The target is a DUF86 domain-containing protein.

Target sequence: MYFVNREKIEEILTYMEKILDEYSKSSFQSFTDQLVLERLTHISIEAIIDVGNMMIDGFIMRDPGSYEDIIDILTDEKVLPEEEEEGYKQLISLRKMIVQHYTAVEHNTIREIWNLQIKTIQKFPERVRYYLNHELGPVSAFSNDNK

Starting minibinder: SQREMNLNKERILLEAIAEFEQALAYLAGEFIYFTRAGDKKKAAQAEKELERIGLRKAKIERLLRQVQAILAQ

The two are predicted to dock like this:
């Protein structure tokens, strides 16, 4: 039985899907729209990192050495298919610019990565849900976090 | 109670170690079989899985020692 907070993971995944749906509805041309793009991108990155850490802790996977290593661990454990790895890492790579260089964000770079990787990023919730519902490995945990 | 939570954690971690030991024994058998058969690709695959499962078991063992230290006072 694994130590997985399935309810919290589902909450984050549901919110991420809402973010991804909002991204699909806009061209992000105005300054205000560009700030929205930054926020949507940042939240998507944090959702992947937070869910990834919850999976690693709950299923007792190896410890990550970096944000990118979270993706490597999830790929090694077959949560994510190997061919999707590049897309998640490209999105995560934007974190430094958005957080640390916020006065000089290159919005065309953000849009380019989304354009290349939106189909991959959109699959993250279904990949995690599939693993949560079908993983019968050596260790399985279920958190009963009833509210 | 905190003690009941830690006893439950200990039980889960002990069960996990047993499952991981069974997986490692199976994979060790595959490694030996494919090495003797000359199938280098499948032997390397078994070796990679042994490492992955071994790292997870080592983490479980560390967590178990922490829980047992708490229970021993």
């Amino acid at each position: 039985m694994y130590f997985v907070n399935r309810e919290k993971i589902e909450e984050i995944l549901t919110y991420m899907e809402k973010i991804l749906d909002e991204y699909s509805k806009s061209s992000f041309q105005s300054f205000t729209d560009q700030l929205v793009l930054e926020r949507l991108t940042h939240i998507s990155i944090e959702a992947i990192i937070d869910v990834g850490n919850m999976m690693i802790d709950g299923f007792i996977m190896r410890d990550p050495g970096s944000y990118e290593d979270i993706i490597d661990i999830l790929t090694d454990e077959k949560v994510l298919p190997e061919e999707e790895e590049e897309g998640y890492k490209q999105l995560i790579s934007l974190r430094k610019m958005i957080v640390q260089h916020y006065t000089a964000v290159e919005h065309n770079t953000i849009r380019e990565i989304w354009n290349l990787q939106i189909k991959t990023i959109q699959k993250f919730p279904e990949r995690v849900r599939y693993y949560l519902n079908h993983e019968l490995g050596p260790v399985s945990a279920f958190s009963n976090d009833n509210k | 109670s905190q003690r009941e939570m830690n006893l439950n954690k200990e039980r889960i971690l002990l069960e996990a170690i047993a499952e991981f030991e069974q997986a490692l024994a199976y994979l060790a058998g595959e490694f030996i079989y494919f090495t003797r058969a000359g199938d280098k690709k499948k032997a390397a695959q078994a070796e990679k899985e042994l490492e992955r499962i071994g790292l997870r078991k080592a983490k479980i063992e560390r967590l178990l020692r922490q829980v047992q230290a708490i229970l021993a006072q």

All structures and binding effects described here were computed, not measured.

The first variant carried Arg52→Ser in the binder's second helix. The arginine lay against the target's Asp76 and Glu77 and formed a salt bridge with Glu77. The predicted effect on binding was strongly unfavorable, so the starting design remained the reference. Ser52 could not be placed reliably against the target, probably because a short, neutral side chain could neither reach the acidic pair nor complement its charge.

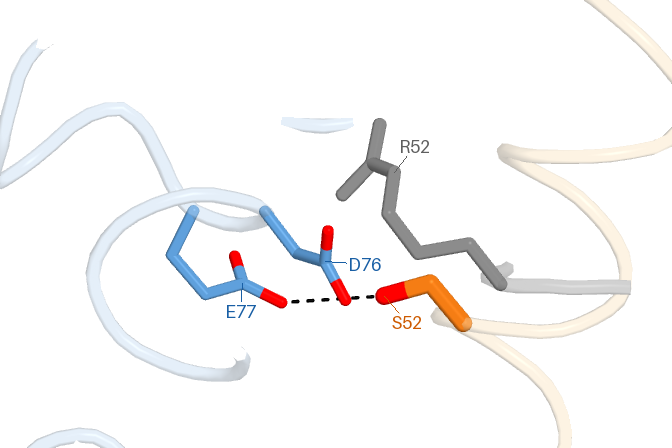
Arg52→Ser near the target's Asp76 and Glu77, with the old side chain gray, the new one orange and target residues blue. Here and below, any dashes link polar atoms that lie close in one sampled model; some don't hold up in repeat predictions, and the text doesn't count them.

Arg52→Glu replaced the same salt-bridging arginine with an acid. This variant was flagged as probably binding far more loosely than the reference. Its binding position was again uncertain. Glutamate might have repelled the target's acids, but since serine also fared badly, losing the arginine was the simplest shared explanation.

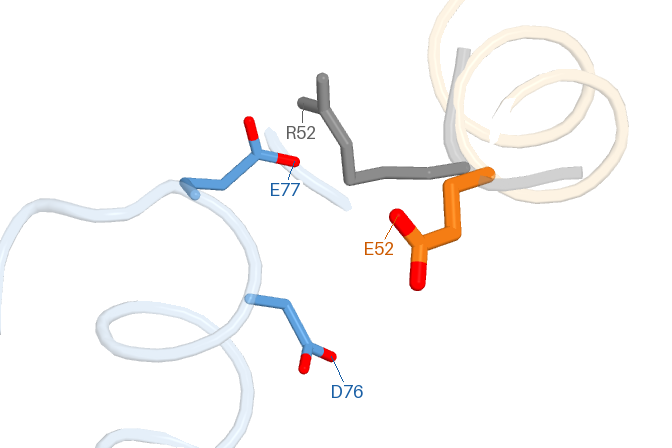
Arg52→Glu near the target's Asp76 and Glu77, with the variant superimposed on the earlier design's pose.

Glu49→Asp shortened a second-helix side chain that had no consistent partner on the target. With it present, the binder's hold was predicted to tighten, and this variant became the reference. Asp49 also lacked a consistent partner, but in the first helix Ala16 now met the target's Tyr2 and Glu19 hydrogen-bonded to it. Any benefit was presumably indirect.

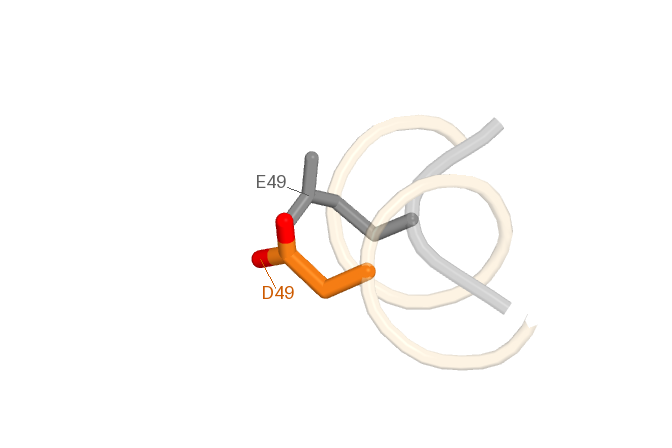
Glu49→Asp, with no target residue near enough to be shown.

Lys59→Ile altered a second-helix residue that touched the target's Ile60, hydrogen-bonded to the backbone of Met61 and formed a salt bridge with Asp63. The modelled complex seemed much more loosely bound. No dependable binding position emerged, likely because isoleucine's hydrocarbon side chain could supply neither polar interaction.

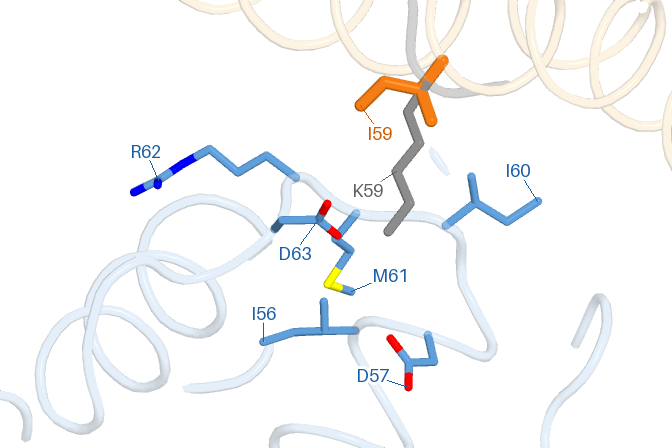
Lys59→Ile beside the target's Ile56, Asp57 and Ile60 through Asp63.

Glu51→Lys reversed a charge in the second helix, at a position with no regular target contact. Given this mutation, the binder was expected to bind about as before, and the reference stood. Lysine found no partner either, which suggested that charge mattered little here.

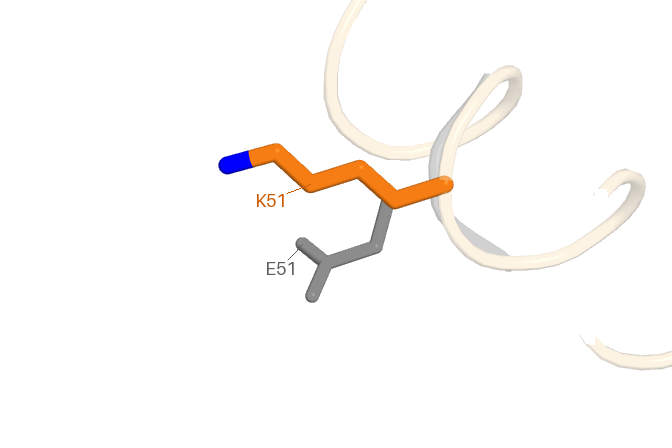
Glu51→Lys, with no target residue within drawing range.

Leu27→Val changed a first-helix residue that rested against the target's Phe142. The change seemed to hurt predicted binding. Valine did not maintain the contact: although also hydrophobic, it was probably too short to reach the ring.

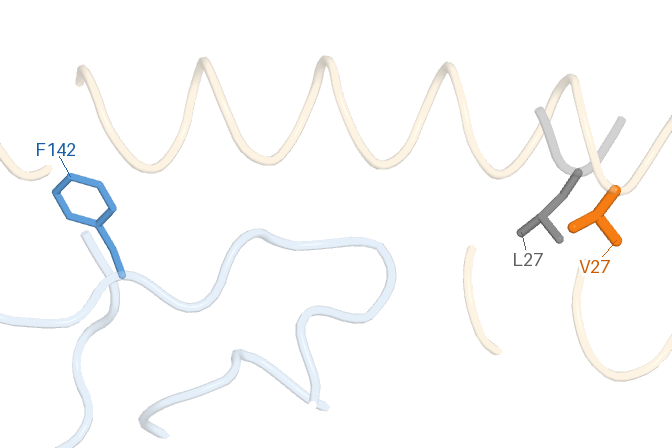
Leu27→Val beside the target's Phe142.

Leu13→Phe enlarged a first-helix side chain that touched the target's Phe3. The computed effect was unfavorable. The new ring kept that contact and also reached the target's Ile60, but binder Glu19 lost its hydrogen bond to Tyr2. The extra bulk may have disturbed the seating of the helix, costing more than the added contact returned.

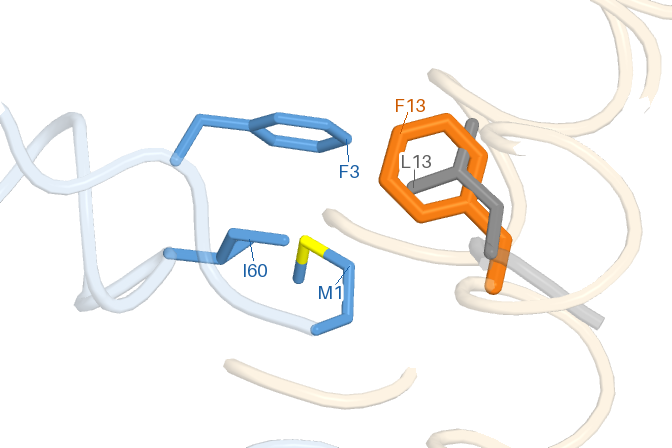
Leu13→Phe near the target's Met1, Phe3 and Ile60.

Glu19→Arg replaced the first-helix residue that hydrogen-bonded to the target's Tyr2. The prediction pointed to far looser binding than the reference. Arginine only grazed the target's Val139, and the binder shifted. Its Lys9 gained contact with Tyr2, while Leu13 lost Phe3 and Ala16 lost Tyr2. Glutamate, able to accept a hydrogen bond from a tyrosine hydroxyl, had probably helped hold the helix in place.

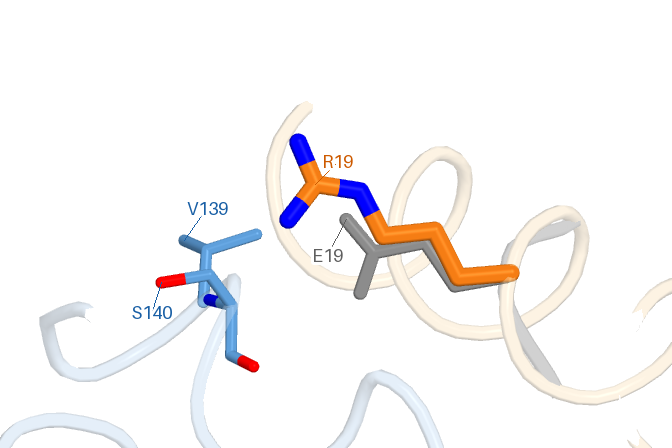
Glu19→Arg near the target's Val139 and Ser140, with the old binder superimposed on the new pose.

Lys57→His changed a second-helix residue without a lasting target contact. With histidine there, the modelled hold tightened, and the mutation joined Asp49 in the reference. His57 did not engage the target either, although binder Leu55 picked up contact with the target's Arg62. A small adjustment of the helix was possible, but the contacts did not establish a cause.

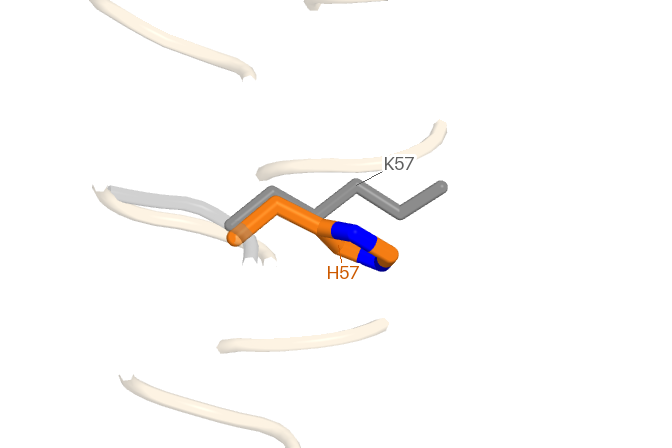
Lys57→His, with no target residue close enough to appear.

Ala23→Glu altered a small first-helix residue nestled against the target's Pro138 and Phe142. The computed complex seemed far more loosely bound. Glutamate kept neither contact, and binder Ile12 and Phe20 both lost the target's Tyr2. A larger, charged side chain probably fitted poorly against this nonpolar patch and unsettled the rest of the helix.

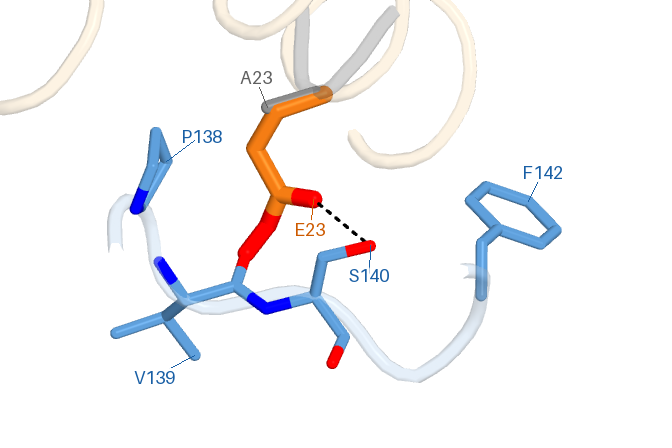
Ala23→Glu near the target's Pro138, Val139, Ser140 and Phe142.

Glu19→Met put a nonpolar side chain in place of the binder's hydrogen-bond partner for the target's Tyr2. This binder was predicted to bind much worse. Methionine settled against the target's Pro138, but the hydrogen bond was gone and binder Phe20 also lost Tyr2. Together with the arginine result, this suggested that a long side chain was no substitute for the carboxylate.

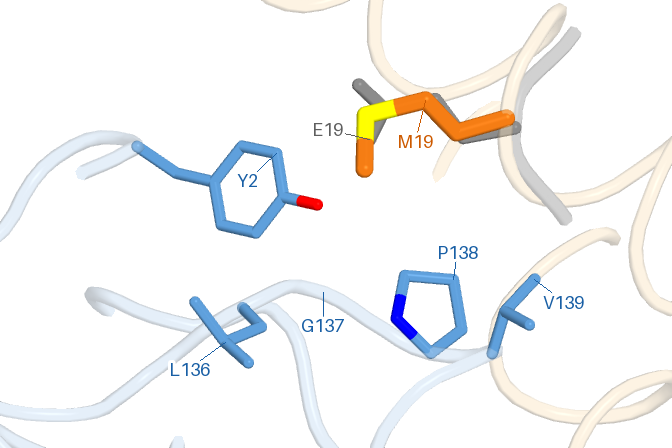
Glu19→Met near the target's Tyr2 and Leu136 through Val139.

Ile60→Gly removed a second-helix side chain that leaned on the target's identically numbered Ile60. The change seemed to help predicted binding and was carried forward with Asp49 and His57. Glycine only brushed the target's isoleucine, which binder Phe20 now contacted. Binder Arg56 stopped packing against the target's Glu77, though their salt bridge remained. Glycine usually destabilizes helices, but here the vacated space may have let Phe20 fit more closely.

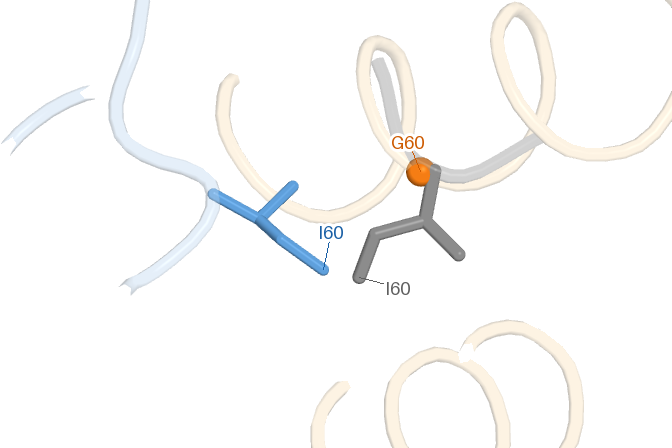
The binder's Ile60→Gly beside the target's Ile60.

Gln45→Lys added a positive charge at a second-helix position that did not consistently touch the target. The predicted effect was negligible, and the mutation was not kept. Lysine formed no persistent contact, so this position probably lay outside the working interface.

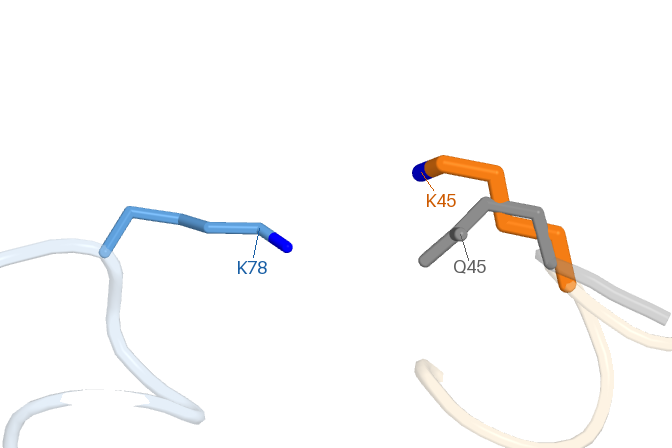
Gln45→Lys near the target's Lys78.

Phe34→Tyr added a hydroxyl to a first-helix ring with no regular target partner. In predicted binding, the variant was probably indistinguishable from the reference, which stayed unchanged. Tyrosine just reached the target's Asn146, apparently too lightly to matter.

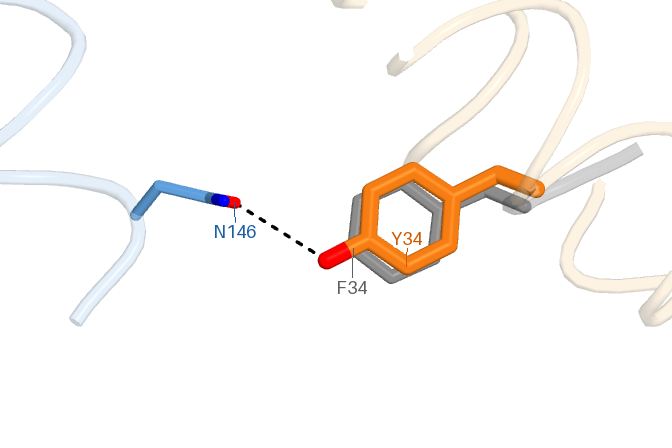
Phe34→Tyr near the target's Asn146.

Ile12→Tyr changed a first-helix residue that lay against the target's Tyr2 and Phe3. With tyrosine present, the binder's hold was expected to loosen greatly. The new side chain kept Phe3, reached the target's Ile60 and Val139, and hydrogen-bonded to the backbone of Gly58, while binder Arg56 regained its packing with Glu77. However, binder positions 12, 16 and 19 all lost their interactions with Tyr2, and Leu13 lost Phe3. The large ring seemed to win its own contacts at its neighbors' expense.

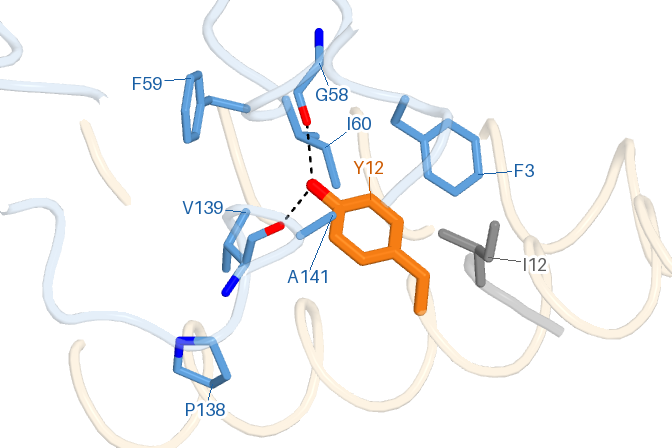
Ile12→Tyr among the target's Phe3, Gly58, Phe59, Ile60, Pro138, Val139 and Ala141.

Phe20→Ile replaced a first-helix ring that touched the target's Tyr2, Ile60 and Pro138. The modelled complex seemed much less tightly bound. Isoleucine retained only a glancing contact with Pro138. Hydrophobicity alone was evidently insufficient, and spanning these three residues probably required the reach and broad face of the ring.

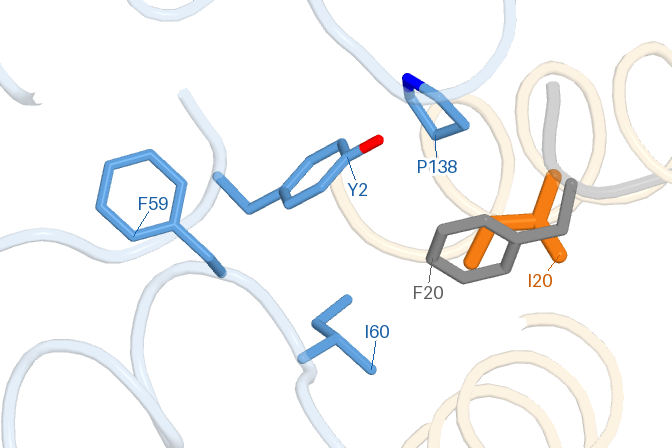
Phe20→Ile near the target's Tyr2, Phe59, Ile60 and Pro138.

Ile12→Val trimmed a carbon from the binder side chain resting on the target's Tyr2 and Phe3. The binder was predicted to bind no differently, and the reference kept isoleucine. Valine preserved both contacts. Set beside the tyrosine variant, this suggested a site suited to a compact aliphatic residue.

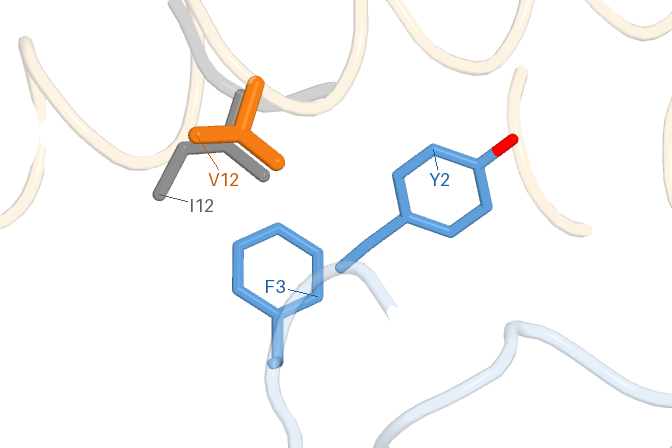
Ile12→Val beside the target's Tyr2 and Phe3.

Lys59→Tyr replaced the binder lysine that lay along the target's Ile60, Met61 and Asp63, hydrogen-bonding to the Met61 backbone and pairing with the charge of Asp63. The change seemed to hurt predicted binding badly. Tyrosine hydrogen-bonded to the target's Asp57 and touched Ile60, Arg62 and Asp63, but both the backbone bond and the salt bridge were lost. As with isoleucine, the missing charged amine was the likely cause.

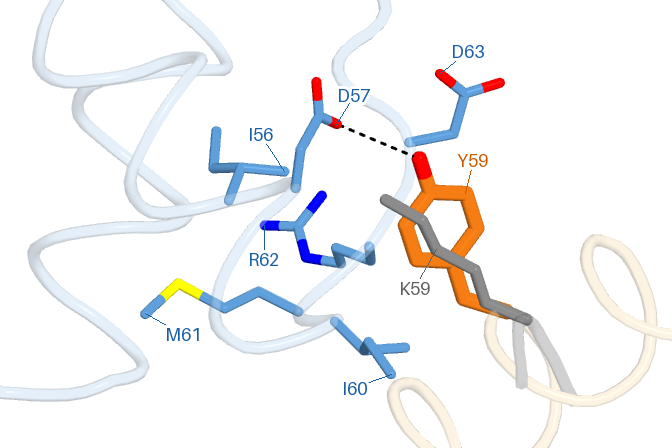
Lys59→Tyr beside the target's Ile56, Asp57 and Ile60 through Asp63.

The best design overall carried Glu49→Asp/Lys57→His/Ile60→Gly. It was predicted to bind far better than the starting design, and its interface was modelled with confidence. In that model, binder Asp49 also touched the target's Phe142.

Final minibinder: SQREMNLNKERILLEAIAEFEQALAYLAGEFIYFTRAGDKKKAAQAEKDLERIGLRHAKGERLLRQVQAILAQ

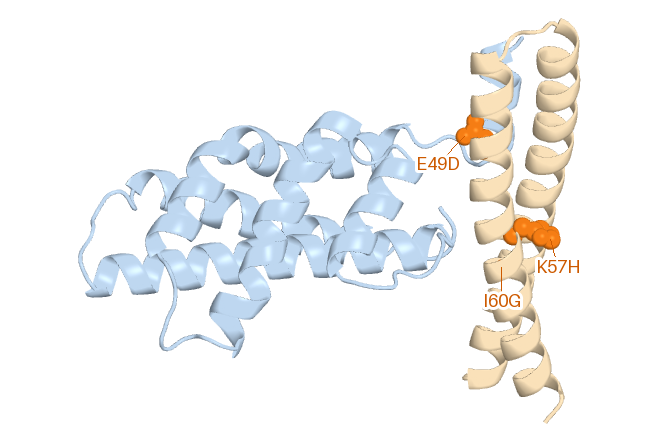
The whole final complex, with the target pale blue, the binder pale orange and side chains differing from the start as orange spheres.

The predictions favored a first helix fitted closely to the target's aromatic and nonpolar residues. That meant isoleucine or valine at binder position 12 and leucine at 13 against the Tyr2 and Phe3 patch, and glutamate at 19 to hydrogen-bond to Tyr2. It also meant phenylalanine at 20 to span Tyr2, Ile60 and Pro138, a small alanine at 23 against Pro138, and leucine at 27 to reach Phe142.

On the second helix, the predictions favored positive side chains facing the target's acids: binder Arg52 for Glu77, and Lys59 for Asp63 and the Met61 backbone. Binder Arg56 and Arg62 also formed modelled salt bridges, with Glu77 and Asp63 respectively, but were never varied. Glycine was preferred to isoleucine at binder position 60, and Asp49 and His57 helped for less clear reasons, while the substitutions at 34, 45 and 51 made little difference.

The predictions argued against aromatic bulk at binder positions 12 and 13, a large acidic residue at 23, shorter side chains at 20 and 27, and giving up the charged groups at 19, 52 and 59, even in exchange for new contacts.